# Fitting a nanobody to an Aeromonas WYL domain protein

The surface this nanobody covers has two parts: a largely helical stretch near the target's C-terminus, and a neighbouring patch of strands rich in charged side chains. The target is a WYL domain-containing protein from Aeromonas, possibly just one domain of it. All structures and binding effects here come from computer models, and none is an experimental result.

Target sequence: MDVLAAICRAIHTKHPVAIRYHSMSSGKSERVIVPFTLIDTGLRWHVRDFDRKSSEFRDFVIMRIEALTLLDEDLKANERPDKDIQWTASLS

Starting nanobody: QVQLQESGGGLVQAGGSLRLSCAASGNISSNDPMGWYRQAPGKEREFVAGIRRGRTNYADSVKGRFTISRDNAKNTVYLQMNSLKPEDTAVYYCAAYSSLDLRNYWGQGTQVTVSS

Computed backbone of the complex, before any changes:
């Protein structure tokens, strides 16, 4: 499954996703993220998400996501995009 | 790293006004989003107002009464709160996203109490 298409589906259906991610600073890791938008930086696509591993809203580079599994789990209140100032300040 | 320091909270009668300030220092640029959240006792923290690149955004409950603004030279964001109501009583938190750190930061909060 194409990672970009799977992320778009997860955003639309509001599902967490388990991913393997290659971090420039810490190497490969597995984590569950709650994605809610894509960002085109002009150079690379990023996903904005709540990262359950760090308990923070993060950007991840789409090209560094190596595996993806959608999870059939409910989202928590602290994972919703209205809690992310980057998201809420960008709404018009 | 970003540090956010709120000020300007206090006690005010309904119908009154307050102005909150949030001074930011560290890895933050004038284009990075900043804003305000609030949390009343027993409730979830909720979005109040945000500003990014001169564009403003407000929660429906505060539109027309609150105004967010930013002084980029001072890296300071302000929340002018007019026509205050008892339901505006909450701890108000400054929030910012650092594009350099790719992280959100929060202030310690400032109490606003609106008496009837």

Residues are numbered sequentially along each chain, without an antibody numbering scheme. Each trial changes the current lead, the best design so far, and is compared with it.

## Trial 1

Do p.Pro33Phe and p.Tyr97Asp together affect how the nanobody binds?

Prediction: They seem to; binding weakens greatly. In the starting design, Pro33 in CDR1 rests against target Gln86, and Tyr97 in CDR3 lies against target Arg48 and Gln86. The variant has no reliable docked position. Added bulk at 33 or a buried charge at 97 could be responsible, and both swaps are dropped.

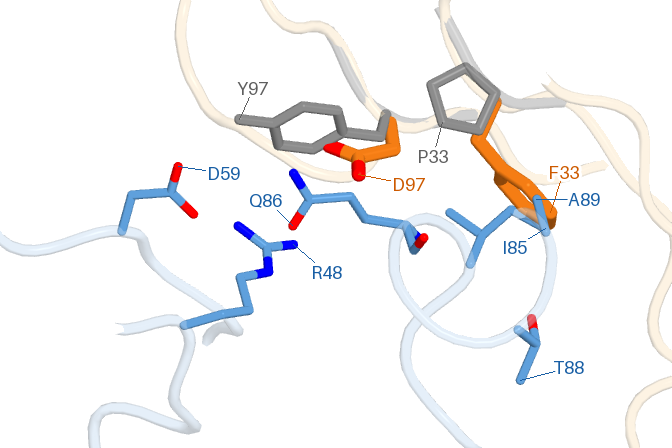
Swaps p.Pro33Phe and p.Tyr97Asp laid onto the earlier pose near target Arg48, Ile85 and Gln86, with old side chains gray, new ones orange and target residues blue. Here and below, any dashes link polar atoms that lie close in one sampled model; some don't hold up in repeat predictions, and the text doesn't count them.

## Trial 2

True or false: with p.Tyr97Trp, the nanobody binds less well than the current lead.

Prediction: True, it binds less well. Tryptophan keeps an aromatic ring where tyrosine meets target Arg48 and Gln86, yet the model cannot place the variant with confidence. The larger ring may not fit, so the lead is unchanged.

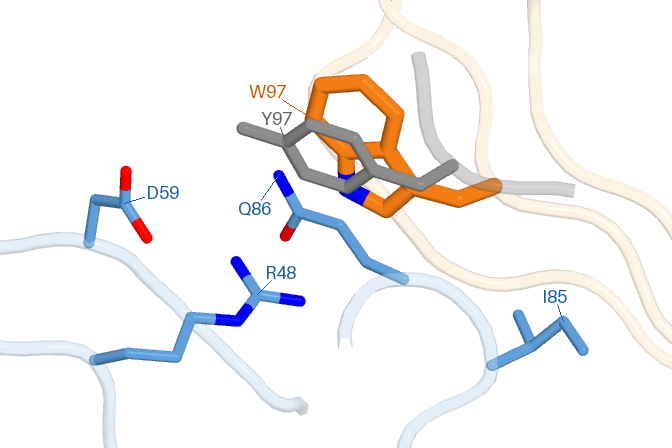
Swap p.Tyr97Trp beside target Arg48, Asp59, Ile85 and Gln86.

## Trial 3

What is the likely effect of p.Asn57Arg with p.Asn104Gly?

Prediction: Likely a large loss in binding. Asn57 in CDR2 hydrogen-bonds to the backbone of target Thr88 and touches target Leu91, while Asn104 in CDR3 bonds to target Arg48 and Asp84. Replacing both amides leaves no dependable pose. Their separate costs are unknown, and neither swap is kept.

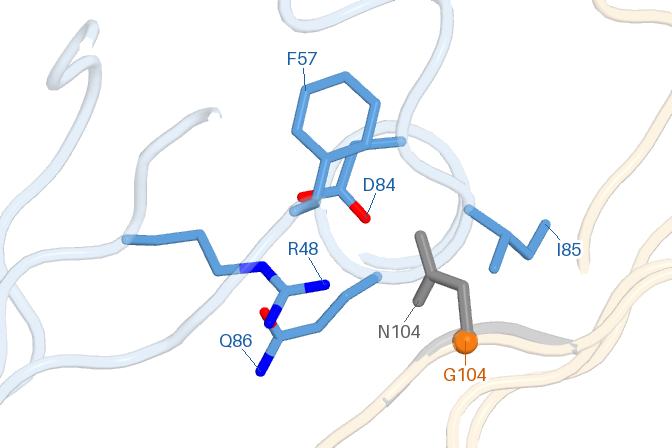
Swap p.Asn104Gly laid onto the earlier pose, near target Arg48, Asp84 and Gln86.

## Trial 4

Do p.Asn57Tyr and p.Arg103Asn make a better or a worse binder?

Prediction: A much worse binder, with no convincing docked arrangement. Tyrosine replaces the small amide that reaches the backbone of target Thr88. In CDR3, neutral asparagine cannot reproduce the salt bridge from Arg103 to target Glu56. Either change could explain the result, and both are discarded.

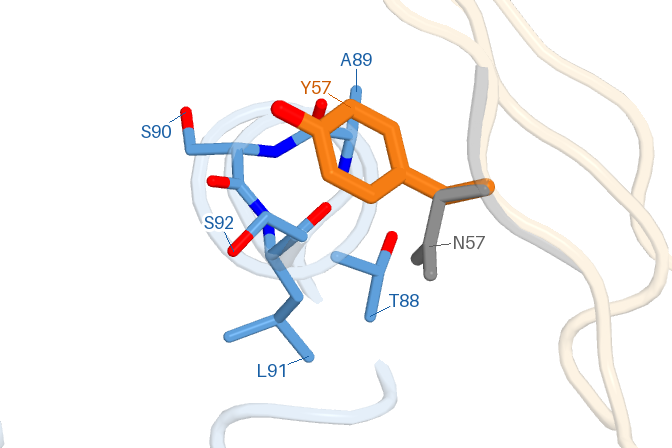
Swap p.Asn57Tyr laid onto the earlier pose, near target Thr88, Ala89 and Leu91.

## Trial 5

In what direction, if any, does p.Asn104Tyr move binding?

Prediction: Sharply downward, and the pose becomes uncertain. Asparagine can both donate and accept hydrogen bonds, which suits a site between target Arg48 and Asp84. A long aromatic side chain probably cannot match that geometry, so Asn104 stays.

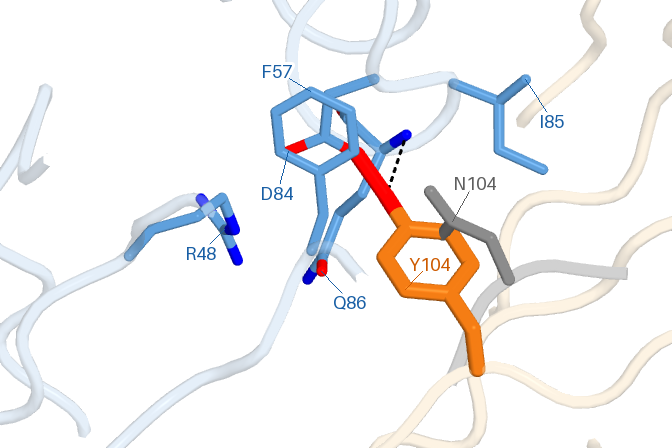
Swap p.Asn104Tyr near target Arg48, Phe57 and Asp84.

## Trial 6

Is there reason to worry about binding with p.Tyr97Gly?

Prediction: No, it should improve. Glycine gives up the ring's packing on target Arg48 and Gln86 and only grazes target Ile85 and Gln86. However, the backbones of binder Ser98 and Leu102 now hydrogen-bond to target Gln86 and Arg48, respectively. Binder Arg52 also trades contact with target Ala89 for a bond to Ser90.

The extra room or flexibility plausibly lets CDR3 settle closer, which also fits the result with tryptophan. This variant becomes the current lead.

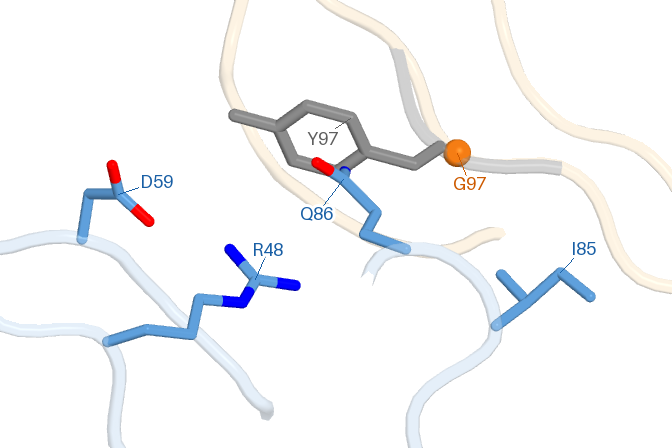
Swap p.Tyr97Gly beside target Arg48, Ile85 and Gln86.

## Trial 7

Does p.Ile51Arg affect how the nanobody binds?

Prediction: It does not appear to. Either side chain at this CDR2 position only brushes target Ala89. Neighbouring binder Arg52 gains contact with target Ala89 and a bond to the Gln86 backbone, without a clear benefit. The lead stays as it is.

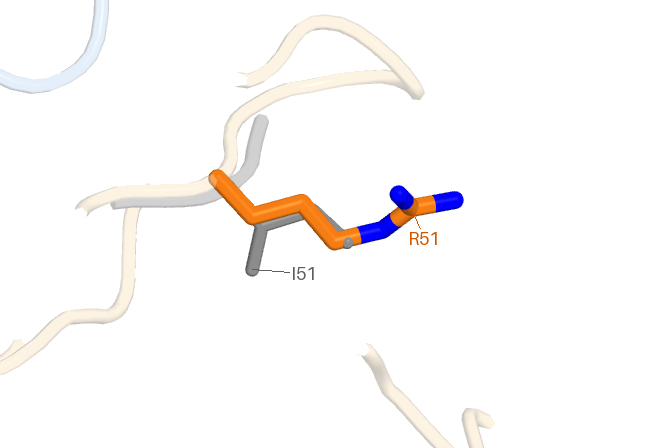
Swap p.Ile51Arg, with no target residue close enough to be drawn.

## Trial 8

True or false: with p.Arg52Tyr, the nanobody binds less well than the current lead.

Prediction: True, binding weakens. The ring lies against target Ala89 and Ser90 but loses arginine's hydrogen bond to Ser90. Bonds from binder Tyr37 to target Thr88 and from binder Asn104 to target Arg48 also disappear. A flexible hydrogen-bond donor seems to suit this CDR2 site better, and Arg52 stays.

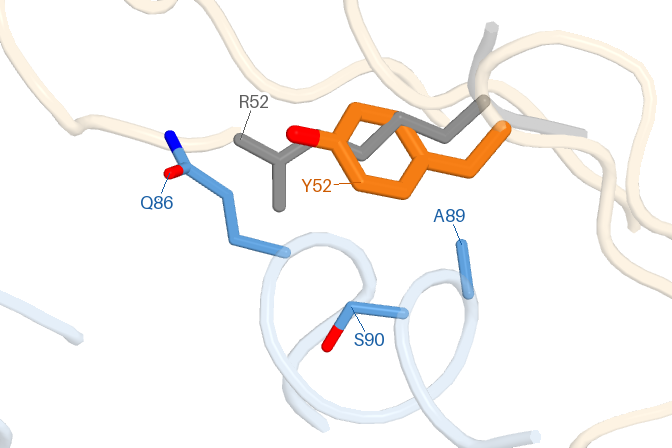
Swap p.Arg52Tyr beside target Gln86, Ala89 and Ser90.

## Trial 9

What is the likely effect of p.Ile51Arg with p.Leu102Tyr?

Prediction: Likely a gain in binding. In CDR3, Tyr102 keeps leucine's backbone bond to target Arg48 and its packing on Asp59, while its broader ring also reaches target His46. Binder Arg51 remains marginal, and binder Arg52 regains contact with target Ala89. Since p.Ile51Arg alone changes little, tyrosine is the likelier cause. Both swaps enter the current lead.

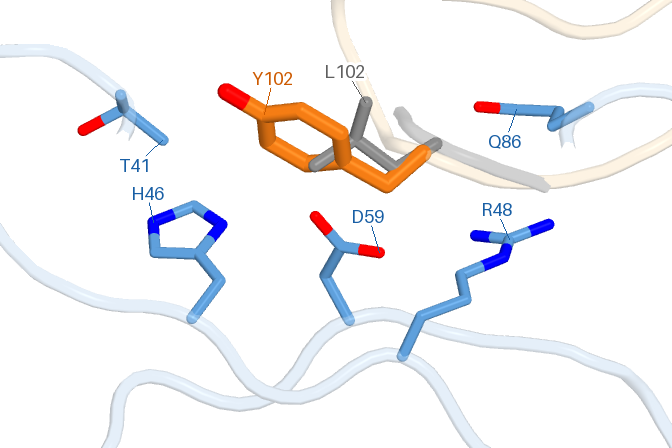
Swap p.Leu102Tyr beside target His46, Arg48 and Asp59.

## Trial 10

Does p.Pro33Ala make a better or a worse binder?

Prediction: A better binder. Where proline meets target Gln86, alanine sits against target Ile85, a good partner for a methyl group. Binder Arg52 shifts its hydrogen bond from target Ser90 to the Gln86 backbone. A smaller, less constrained residue may let CDR1 fit the helix more snugly. The swap joins the current lead.

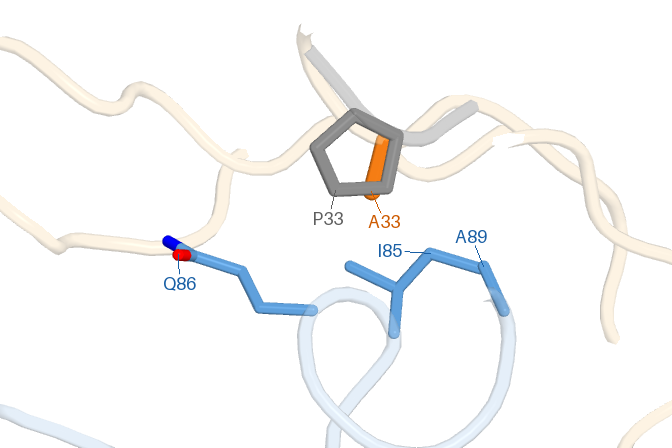
Swap p.Pro33Ala beside target Ile85, Gln86 and Ala89.

## Trial 11

In what direction, if any, does p.Tyr102Leu move binding?

Prediction: Downward. Leucine retains the contacts with target Arg48 and Asp59 but no longer reaches His46. Binder Asn104 loses its bonds to target Arg48 and Gln86, and binder Glu44 comes close to the similarly charged target Asp82. This reversal isolates the value of Tyr102, which may also steady the surrounding loop and is retained.

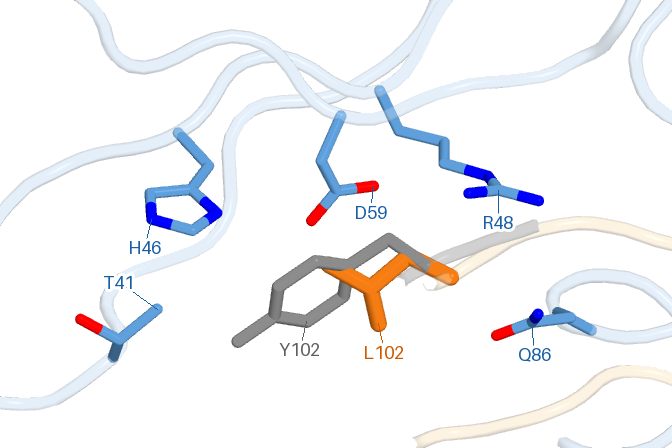
Swap p.Tyr102Leu beside target His46, Arg48 and Asp59.

## Trial 12

Is there reason to worry about binding with p.Asn104His?

Prediction: Yes, it worsens greatly. In the lead, Asn104 bonds to target Arg48, Asp84 and Gln86 and touches Ile85. Histidine instead packs against target Phe57, Asp84 and Ile85 and forms backbone-mediated bonds with Glu56, Lys83 and Ile85. Meanwhile, binder Tyr102 loses its hold on target His46, Arg48 and Asp59. The new contacts apparently come at the price of displacing CDR3, and the swap is dropped.

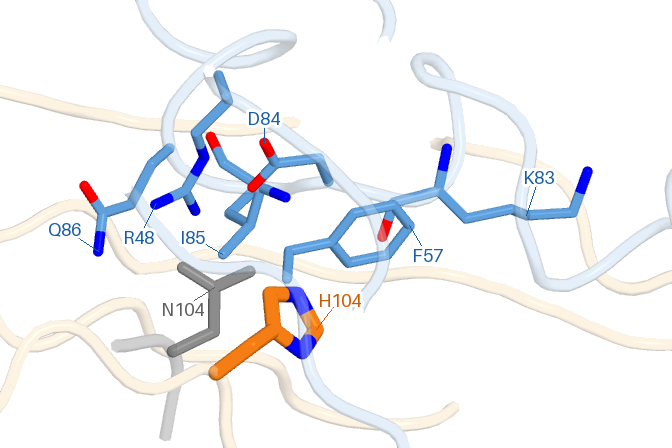
Swap p.Asn104His among target Arg48, Phe57, Asp84 and Ile85.

## Trial 13

Do p.Gly97Ala and p.Arg103Leu together affect how the nanobody binds?

Prediction: They seem to; binding weakens. Alanine adds packing on target Gln86. Leucine still touches target Glu56 but loses arginine's salt bridge to it, its contact with Arg58 and its backbone bond to Gln86. Binder Ser98 and Asn104 also lose their bonds to target Gln86. Crowding at 97 or lost charge at 103 could be responsible, and neither swap is kept.

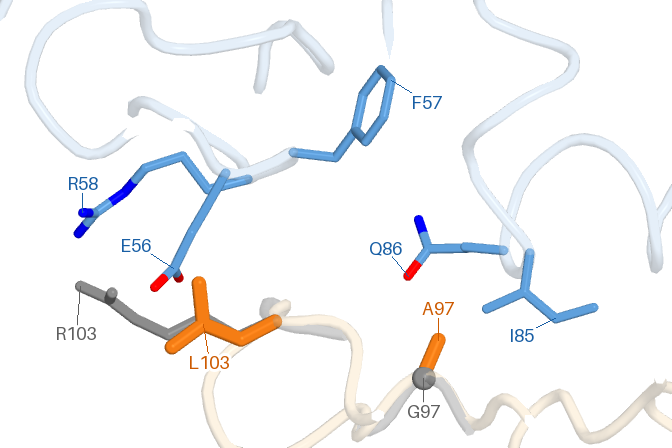
Swaps p.Gly97Ala and p.Arg103Leu near target Glu56, Arg58 and Gln86.

## Trial 14

True or false: with p.Ala33Asp, the nanobody binds less well than the current lead.

Prediction: True, and by a wide margin, with no trustworthy pose. Aspartate replaces the methyl group that rests on target Ile85. Burying a charge against that hydrophobic side chain is probably costly, so Ala33 stays.

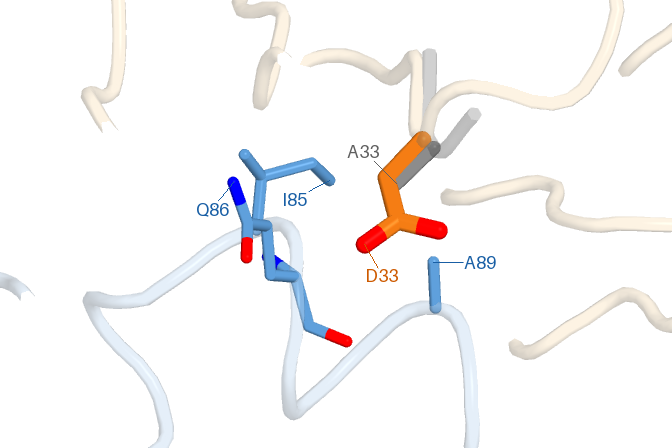
Swap p.Ala33Asp near target Ile85, Gln86 and Ala89.

## Trial 15

What is the likely effect of p.Ser98Thr with p.Tyr102Leu?

Prediction: Likely a large loss in binding. Thr98 in CDR3 keeps serine's backbone bond to target Gln86. As in trial 11, Leu102 misses target His46, and binder Asn104 loses its bonds to target Arg48 and Gln86. The drop exceeds that of p.Tyr102Leu alone, suggesting an added cost from threonine that the contacts do not explain. Both swaps are discarded.

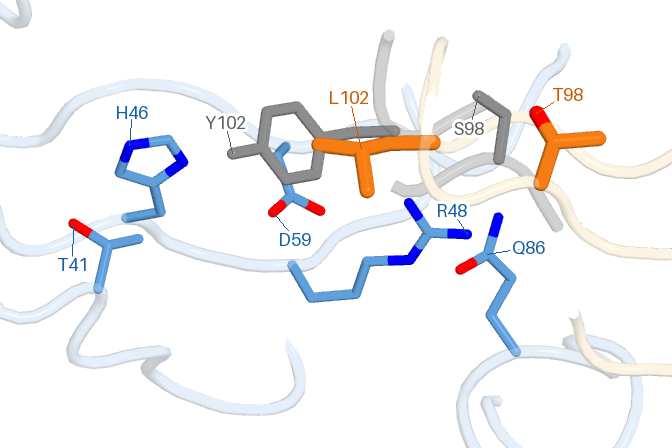
Swaps p.Ser98Thr and p.Tyr102Leu near target His46, Arg48, Asp59 and Gln86.

## Trial 16

Does p.Arg103Trp make a better or a worse binder?

Prediction: A much worse binder, which the model cannot dock reliably. Arginine lies along target Glu56 and Arg58, and its attraction to the glutamate apparently outweighs the nearby positive charge. Bulky, neutral tryptophan cannot form that salt bridge, nor can the asparagine and leucine tried earlier. Arg103 stays.

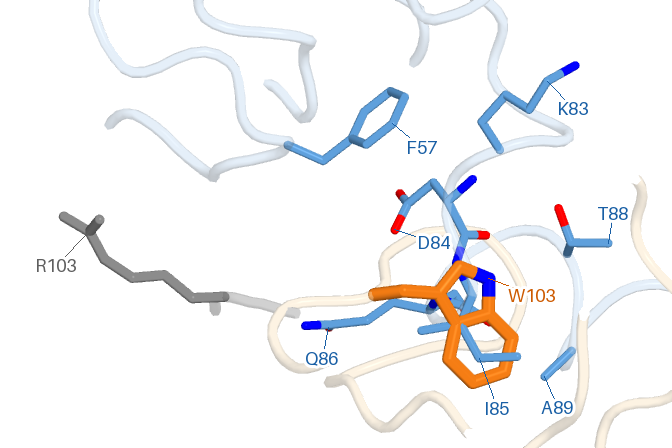
Swap p.Arg103Trp laid onto the earlier pose, near target Phe57, Asp84 and Gln86.

## Trial 17

In what direction, if any, does p.Asn104Ser move binding?

Prediction: Steeply downward. Serine makes a backbone-to-backbone bond with target Phe57 in place of asparagine's bonds to Arg48, Asp84 and Gln86. The backbones of binder Ser98 and Arg103 also release target Gln86, although binder Arg52 now touches it. With smaller and larger replacements both faring poorly, the site seems to need asparagine's particular reach and amide group. The lead is unchanged.

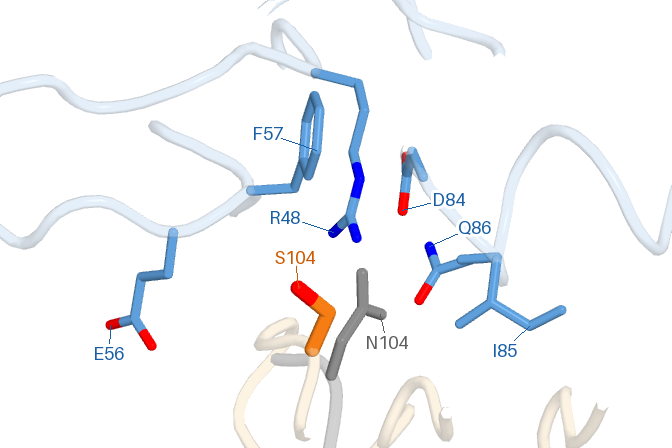
Swap p.Asn104Ser among target Arg48, Phe57, Asp84 and Gln86.

## What this target wants from a binder

The best design comes from trial 10 and carries p.Pro33Ala, p.Ile51Arg, p.Tyr97Gly and p.Leu102Tyr. It is predicted to bind far better than the starting nanobody, with a confidently modelled interface.

Final nanobody: QVQLQESGGGLVQAGGSLRLSCAASGNISSNDAMGWYRQAPGKEREFVAGRRRGRTNYADSVKGRFTISRDNAKNTVYLQMNSLKPEDTAVYYCAAGSSLDYRNYWGQGTQVTVSS

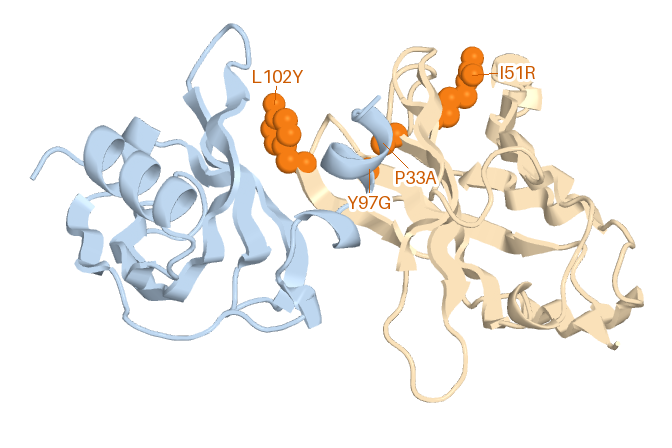
The whole final complex, with the target pale blue, the binder pale orange and side chains that differ from the start as orange spheres.

The predictions favor a CDR3 that links the target's strands to its helix. Binder Asn104 supplies an amide for target Arg48, Asp84 and Gln86. Binder Arg103 supplies a positive charge for target Glu56, and binder Tyr102 a ring for target His46 and Asp59. Glycine at 97 appears to let the loop's backbone reach target Arg48 and Gln86.

Along the helix, the models favor small, nonpolar Ala33 against target Ile85 and flexible Arg52 near target Gln86 and Ala89. Binder Asn57 bonds to the backbone of target Thr88, though it is only ever changed alongside another residue. Position 51 seems to matter little.

Other binder contacts persist but go untested: Tyr37 and Ala95 meet target Ile85, Phe47 rests on target Thr88, and Glu44 pairs with target Arg80 and Lys83.

The predictions argue against bulk at binder position 97, negative charge at 33, tyrosine at 52, and giving up the ring at 102, the charge at 103 or the asparagine at 104.